# Minibinder mutations at the surface of S100-A15A

The target is protein S100-A15A from Boreoeutheria, a member of the S100 family of small helical proteins. The site considered here is formed mostly by helices, from near both ends of the chain and from its middle. The binder is a helical protein of 78 residues.

Target sequence: MPDTPVEDSLFQIIHCFHHYAAREGDVETLSLEELKALLLDSVPRFMDTLGRRQPYYITELFRAADKNKDNQICFDEFLYILGKLVKDYHLQFHRQLCAHYCVQHSLY

Starting binder: DKEITKRLLFNIFKLFAYYIIMGGEMDNPFTEVLREEFPGISREYALFFMLSMAEELLDDEELEELKRTIEEFKRRRS

The predicted pose of the binder on its target:
């Protein structure tokens, strides 16, 4: 097993998380501002698209992921945020993609 | 730092693809989010949606690397 692509991806995601979390405050968690900076640097088109349609989208996503309401995001909560972000962006195209293939099974 | 963040999406998609293809775990963050919105979605549809997103967001080199990695995961599963 020369490559462990999952381990490599996890390490790089963890590294990115800690790079931003270490900026201020608790170095093991992200504040809202650190999360915003990470996302603006990583997925600027995503932020531009969603921010135009849903003001405060990242703030609401942060609040939903902050389950213990300490205004900090641990790594597990960060993974939830990433999954939700990908899903929400994809949802804007989901009905178009699904319509071409699933029209005969339509739920419309 | 742009170098650190430049590959973040790529690594997210690779991890997501792994869980879609290889996952027997019900409670990981990526599959939990996916099933919450799309109960009963097939693995093939989940990969299709993910690749549609990757095609929009990744550069050509990252996309080709992701596709190769997905084929490797499929080989290991079978």
């Amino acid at each position: 097993m020369p490559d462990t692509p999952v381990e490599d991806s996890l390490f790089q995601i963890i590294h990115c998380f800690h790079h931003y979390a270490a900026r201020e405050g608790d170095v093991e968690t992200l504040s809202l501002e650190e999360l915003k900076a990470l996302l603006l640097d990583s997925v600027p088109r995503f932020m531009d698209t969603l921010g135009r349609r849903q003001p405060y989208y990242i703030t609401e996503l942060f609040r939903a992921a902050d389950k213990n309401k300490d205004n900090q995001i641990c790594f597990d909560e960060f993974l939830y945020i990433l999954g939700k972000l990908v899903k929400d962006y994809h949802l804007q195209f989901h009905r178009q993609l699904c319509a071409h293939y699933c029209v005969q099974h339509s739920l419309y | 730092d742009k170098e650190i963040t430049k590959r973040l999406l790529f690594n997210i998609f690779k991890l997501f693809a792994y869980y879609i293809i290889m996952g027997g775990e019900m409670d990981n963050p990526f599959t939990e989010v996916l099933r919450e919105e799309f109960p009963g979605i097939s693995r093939e549809y989940a990969l299709f949606f993910m690749l549609s997103m990757a095609e929009e967001l990744l550069d050509d080199e990252e996309l080709e690397e992701l596709k190769r990695t997905i084929e490797e995961f499929k080989r290991r599963r079978s």

All structures and changes in binding come from computer prediction, not laboratory measurement. Each mutant is built on and compared with the template, the best design so far. Mutated residues always belong to the binder. The starting design cannot be placed reliably on the target, so its contacts are unknown.

## Binder helices 1 and 3

The first mutant changes leucine 8 to alanine in helix 1, with phenylalanine 48 to tryptophan and phenylalanine 49 to isoleucine in helix 3. Grafting these onto the template loosens its predicted grip on the target. The binding mode stays uncertain. Two mutations remove hydrophobic bulk, but none can be blamed individually.

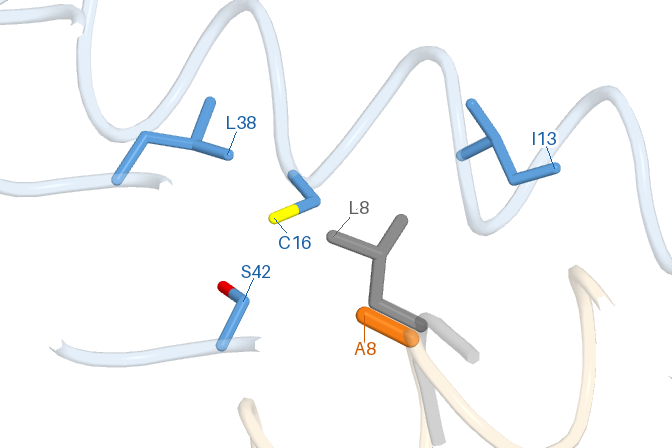
Leucine 8 to alanine near target Ile13, Cys16, Leu38 and Ser42, with the old side chain gray, the new one orange and target residues blue. Throughout, dashed lines are the polar contacts of just the one model drawn; the text goes by what most predictions agree on, which may be fewer bonds.

The next mutant combines threonine 5 to histidine in the opening loop, asparagine 11 to histidine in helix 1, and phenylalanine 48 to tryptophan. Its predicted affinity seems about the same as the template's, and the template stays. His5 lies against target Asp41 and Ser42, His11 hydrogen-bonds to target Ser9 beside Gln12 and Ile13, and Trp48 meets target Leu97 and His100. These contacts bring no clear net benefit.

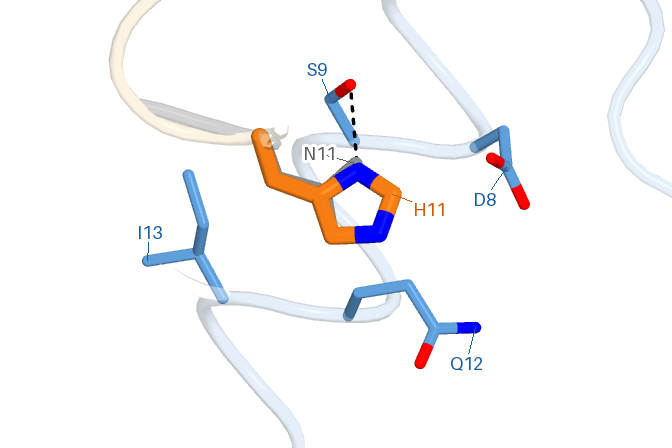
Asparagine 11 to histidine, with target Asp8, Ser9, Gln12 and Ile13.

## Helix 2 and the amino terminus

Glutamate 37 to asparagine in helix 2 and glutamate 56 to methionine in helix 3 remove two negative charges. The pair is a predicted setback. No dependable pose emerges to show whether either charge is responsible.

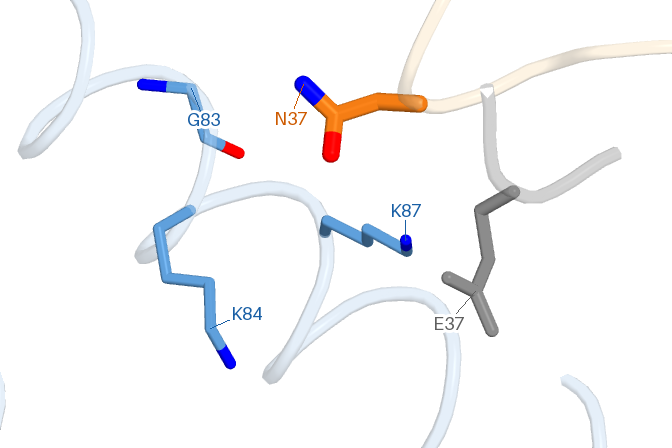
Glutamate 37 to asparagine near target Gly83, Lys84 and Lys87, with the old binder laid onto the new pose.

Aspartate 1 to tryptophan, at the tip of the chain, is paired with phenylalanine 48 to leucine. Modeling suggests that the binder roughly retains its affinity, and neither mutation is kept. Its placement remains unresolved.

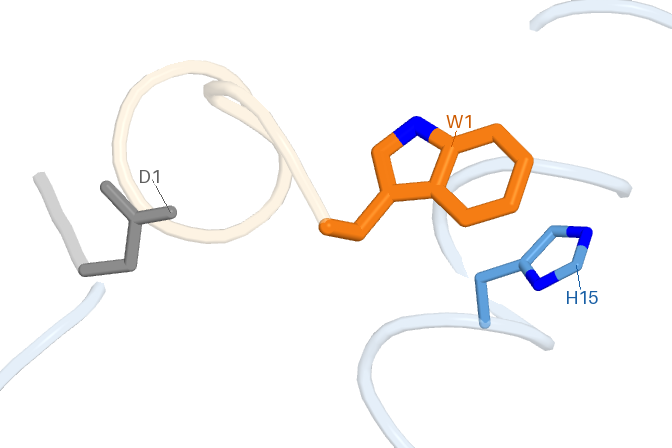
Aspartate 1 to tryptophan near target His15, with the old binder superimposed on the new pose.

Another mutant takes aspartate 1 to arginine and, in helix 2, valine 33 to tryptophan. Adding these to the template weakens its computed hold. The bulky indole may fit poorly where valine sat, though there are no reliable contacts to confirm this and the charge reversal could also matter.

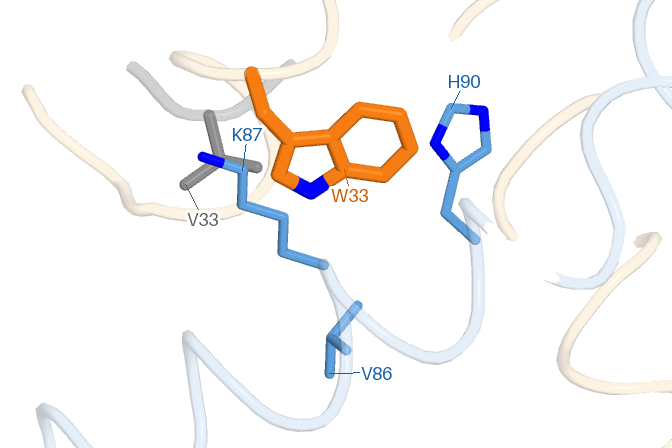
Valine 33 to tryptophan near target Val86, Lys87 and His90, with the old binder overlaid on the new pose.

## Size and charge across helices 1 to 3

Leucine 15 to tyrosine in helix 1 and methionine 53 to phenylalanine in helix 3 exchange flexible side chains for rings. This mutant's predicted affinity appears lower than the template's. Rings are harder to accommodate, but the uncertain pose leaves the cause open.

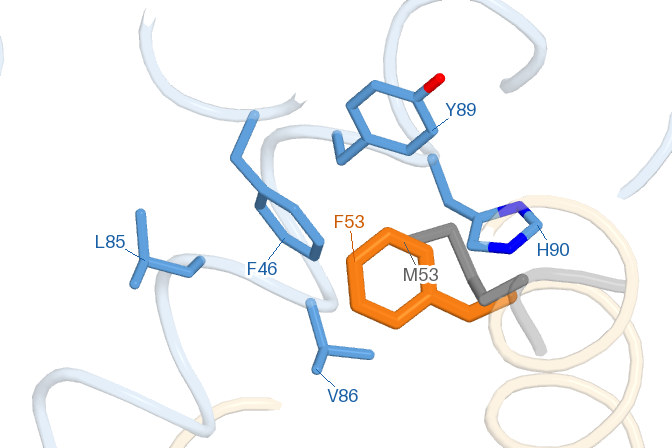
Methionine 53 to phenylalanine, with target Phe46, Leu85, Val86, Tyr89 and His90.

Glutamate 37 to arginine, made alone, reverses a charge on helix 2. It is likely a setback for predicted binding. The pose is again unclear, but since asparagine here also belongs to a weaker mutant, the acid may face a positive part of the target.

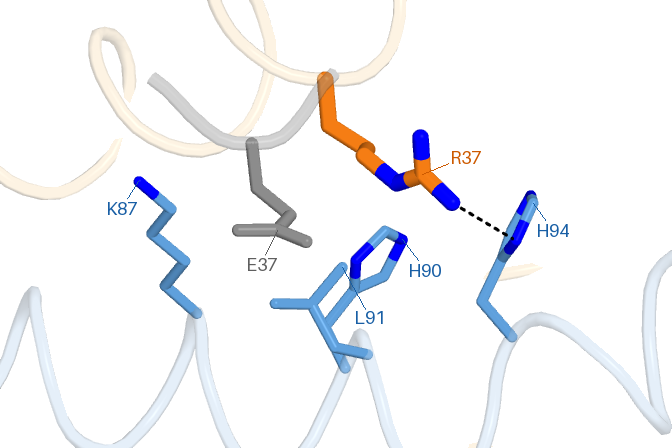
Glutamate 37 to arginine, with target Lys87, His90, Leu91 and His94.

Glutamate 37 to arginine next appears with threonine 5 to alanine, which trims the opening loop. Modeling suggests that the binder loses affinity and still has no settled position. Arginine is unfavorable by itself, so this says little about alanine.

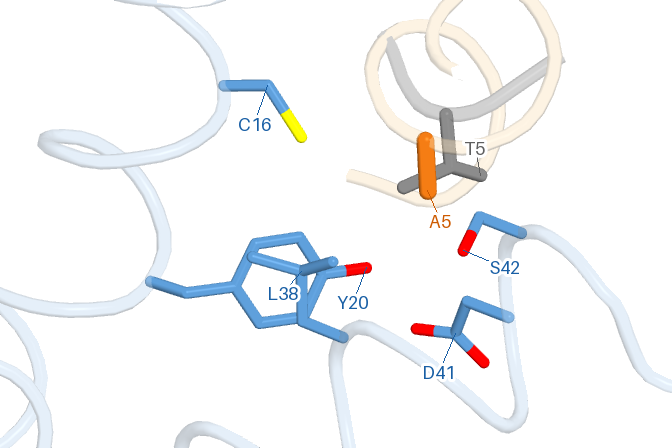
Threonine 5 to alanine, with target Cys16, Tyr20, Leu38, Asp41 and Ser42.

Leucine 15 to glycine removes a side chain from helix 1, while proline 29 to glutamate alters the start of helix 2. Introducing both loosens the modeled grip. No contacts can be trusted here, though glycine generally costs both packing surface and helix stability.

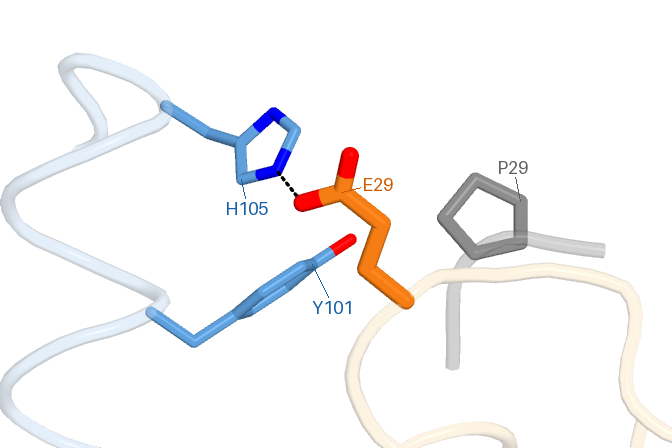
Proline 29 to glutamate near target Tyr101 and His105, with the old binder laid onto the new pose.

Asparagine 11 to leucine is combined with glutamate 37 to histidine. Seemingly, the computed affinity is lower. The pose offers no explanation, but the result fits a preference for glutamate at 37.

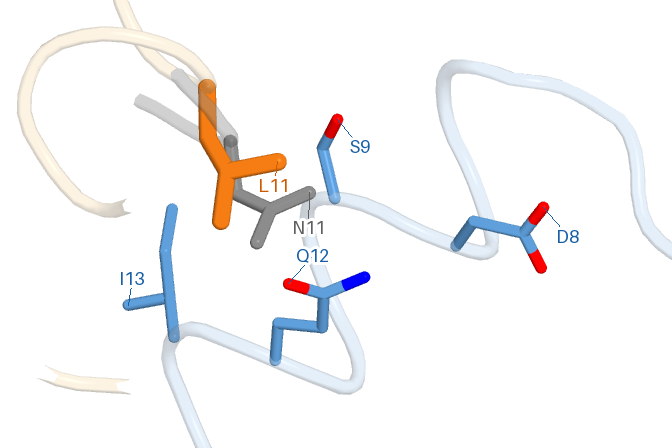
Asparagine 11 to leucine, with target Asp8, Ser9, Gln12 and Ile13.

## Along helix 1

Lysine 14 to glycine strips a long, charged side chain from helix 1. The prediction marks it as a setback. With the docking still ambiguous, lost side-chain surface and a less stable helix are both plausible causes.

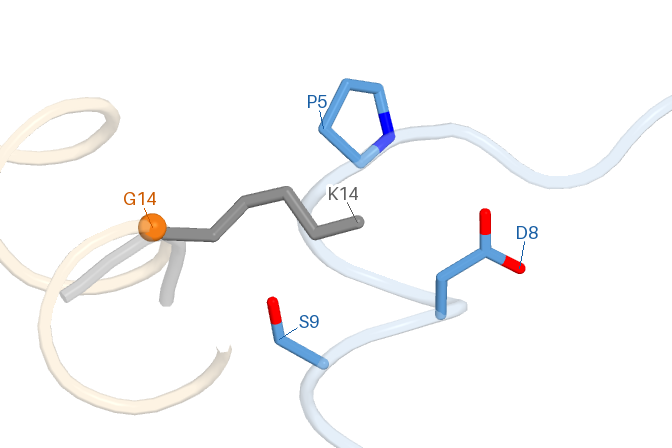
Lysine 14 to glycine, with target Pro5, Asp8 and Ser9.

Leucine 8 to phenylalanine puts a ring on the same helix. Modeling suggests that the binder gains affinity, and this mutant becomes the template. It has a well-defined pose, with Phe8 nestled among target Cys16, Leu38, Ser42, Phe78 and Leu82. The ring probably fills this largely hydrophobic pocket better than leucine, or the alanine tried earlier, and so anchors the helix.

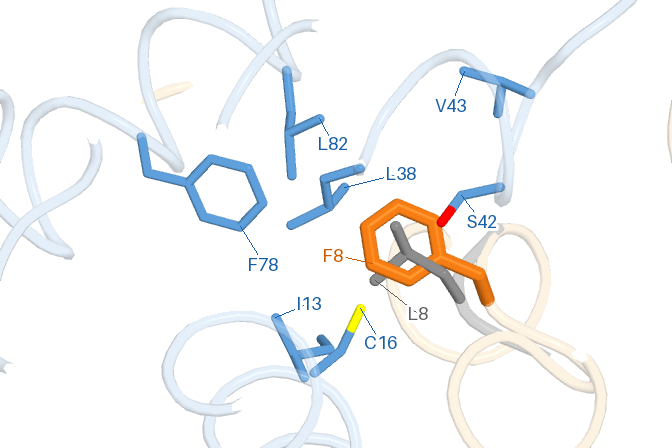
Leucine 8 to phenylalanine, with target Ile13, Cys16, Leu38, Ser42, Val43, Phe78 and Leu82.

The following mutant carries phenylalanine 8 to isoleucine, glutamate 37 to arginine and phenylalanine 48 to leucine. In the template, Phe8 occupies its pocket, Glu37 forms salt bridges with target Lys87 and Arg95 and touches Leu91, and Phe48 has no consistent partner. Grafting these on greatly loosens the predicted grip, and the defined pose is lost. Isoleucine may underfill the pocket while arginine repels the basic residues that glutamate attracted, but their shares cannot be separated.

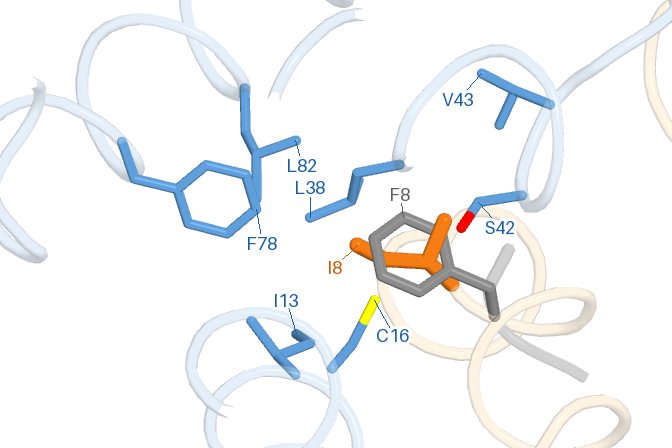
Phenylalanine 8 to isoleucine, with target Ile13, Cys16, Leu38, Ser42, Val43, Phe78 and Leu82.

Leucine 9 to threonine comes with lysine 14 to isoleucine. Leu9 rests on target Val43 and Phe46, while Lys14 lies along target Pro5 and Ser9, hydrogen-bonding to the former's backbone and to the latter. The mutant's predicted affinity is far higher, and both mutations enter the template.

Thr9 keeps only target Phe46, and Ile14 packs against target Val6 and Ser9. Phe8 trades target Leu38 for Ile13 and Val43, and binder Asn28 reaches target Leu79. Binder Ile12 loses target Leu82, and binder Tyr45 loses a hydrogen bond to target His105. A smaller residue at 9 may let the helix reseat, and position 14 may prefer nonpolar bulk to either lysine or glycine. Neither mutation is tested alone.

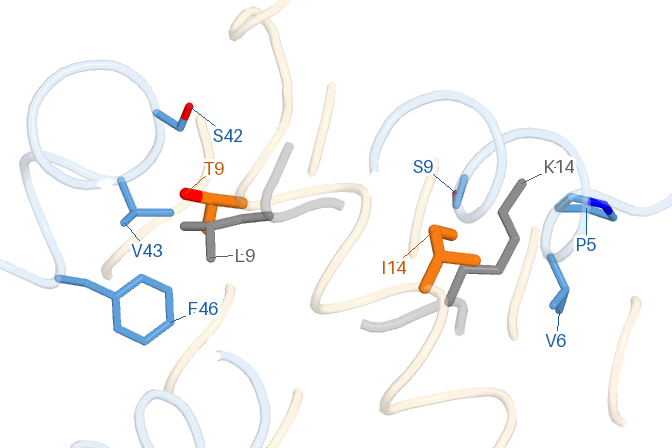
Lysine 14 to isoleucine and leucine 9 to threonine, with target Pro5, Val6, Ser9, Ser42, Val43 and Phe46.

Threonine 5 to lysine replaces a residue that sits against target Tyr20, Asp41 and Ser42. It is likely a step back in modeled binding. Lys5 forms a salt bridge with target Asp41 and keeps Ser42 but leaves Tyr20. Binder Glu37 meanwhile exchanges its salt bridge to target Lys87 for a hydrogen bond to His90. The new charge pair apparently does not make up for the lost contacts.

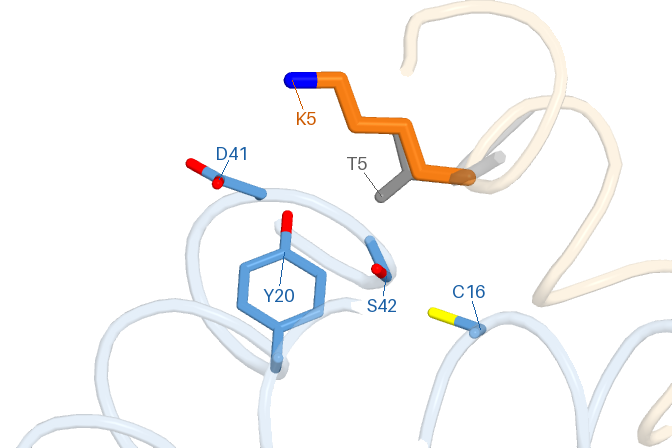
Threonine 5 to lysine, with target Cys16, Tyr20, Asp41 and Ser42.

Leucine 15 to valine shortens a side chain that touches target Ile13. Modeling suggests a loss of affinity. Val15 meets target Ser9 and Leu10 instead. Binder Ile12 regains target Leu82, but binder Asn28 and Phe30 part from target Leu79, and binder Pro29 from target Asp76. Leucine may be the size that lets helices 1 and 2 sit down together, which would also fit the weaker mutants containing tyrosine and glycine.

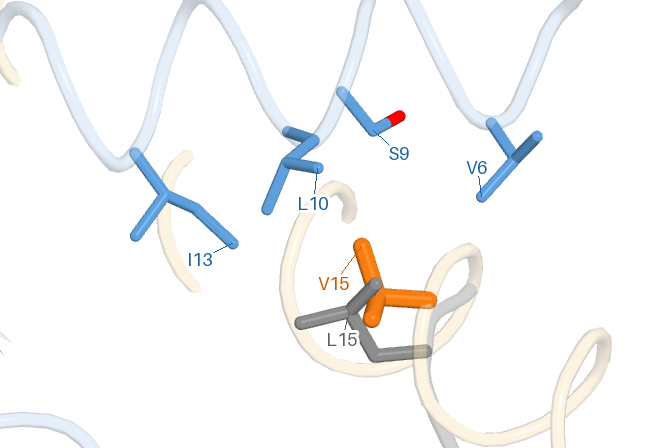
Leucine 15 to valine, with target Val6, Ser9, Leu10 and Ile13.

## Helices 2 to 4

Proline 39 to lysine, serine 52 to phenylalanine and threonine 69 to isoleucine are made together. Pro39, in a loop, has no lasting target contact. Ser52 in helix 3 touches target Phe93, and Thr69 in helix 4 touches target Pro5. Grafting all three onto the template greatly tightens its predicted grip, and they are carried forward.

Lys39 also has no regular partner, while Phe52 and Ile69 keep their predecessors' neighbors. Nonpolar side chains plausibly cover those ring surfaces better than hydroxyl groups do, though no single mutation can take the credit. Elsewhere, binder Ile12 gains target Leu82, binder Glu37 swaps its salt bridge with target Lys87 for a hydrogen bond to His90, and binder Met53 leaves target His90 and Phe93.

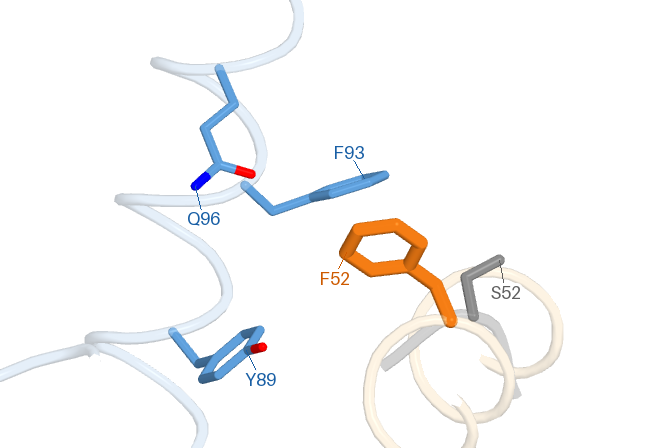
Serine 52 to phenylalanine, with target Tyr89, Phe93 and Gln96.

Proline 29 to asparagine is paired with glutamate 37 to tryptophan. Pro29 lies on target Asp76, Leu79 and Tyr80, while Glu37 contacts target Lys87 and hydrogen-bonds to His90. The mutant's predicted affinity appears lower. Asn29 keeps the same neighbors and adds hydrogen bonds to target Asp76. Trp37 touches target Val86, Lys87 and His90 but lacks the hydrogen bond. Binder Phe38, Phe49 and Met53 lose target His90, Tyr89 and Phe46 respectively, though Met53 regains His90. Losing the acid, or the proline's rigidity, may outweigh the added contacts.

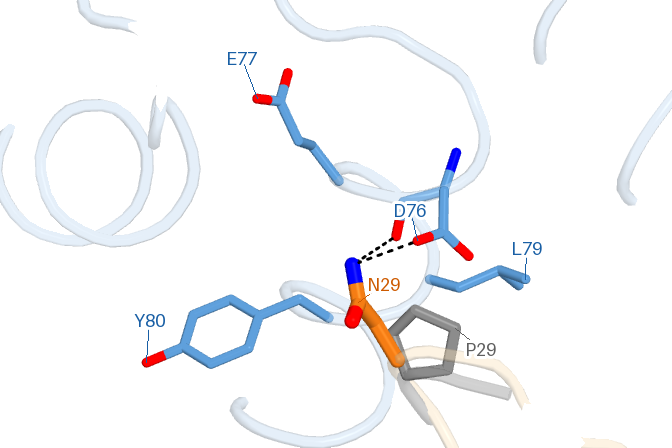
Proline 29 to asparagine, with target Asp76, Glu77, Leu79 and Tyr80.

## The interface as a whole

The best design overall has leucine 8 to phenylalanine, leucine 9 to threonine, lysine 14 to isoleucine, proline 39 to lysine, serine 52 to phenylalanine and threonine 69 to isoleucine. It is predicted to bind far better than the starting design, and its modeled interface is well defined.

Its sequence: DKEITKRFTFNIFILFAYYIIMGGEMDNPFTEVLREEFKGISREYALFFMLFMAEELLDDEELEELKRIIEEFKRRRS

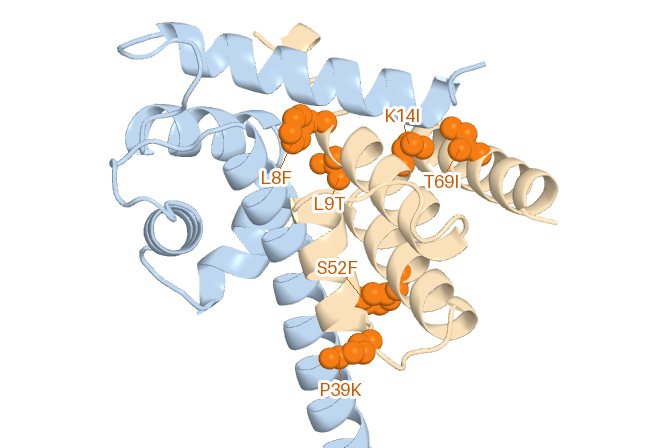
The whole final complex, with the target pale blue, the binder pale orange and side chains that differ from the start as orange spheres.

The predictions favor a broad hydrophobic interface anchored by an aromatic ring at binder position 8, in the pocket of target Ile13, Cys16, Val43, Phe78 and Leu82. This is the only gain traced to a single mutation. They also favor keeping leucine at 15, against target Leu10 and Ile13, and threonine at 5, beside target Tyr20.

With support only from combined mutations, they favor a small residue at 9 by target Phe46, isoleucine at 14 and 69 around target Pro5 and Val6, and phenylalanine at 52 against target Phe93. Lys39 accompanies these without an evident binding role. Binder Pro29, Phe30 and Val33 cover the stretch from target Asp76 to Lys87, and binder Phe49, Met53 and Leu57 gather around target Tyr89.

The best-supported polar preference is glutamate at 37, facing target Lys87 and His90, since every mutant that replaces it is predicted to be weaker. The predictions argue against arginine there, a smaller side chain at 8 or 15, glycine in helix 1, and adding a salt bridge or hydrogen bond at the expense of existing packing.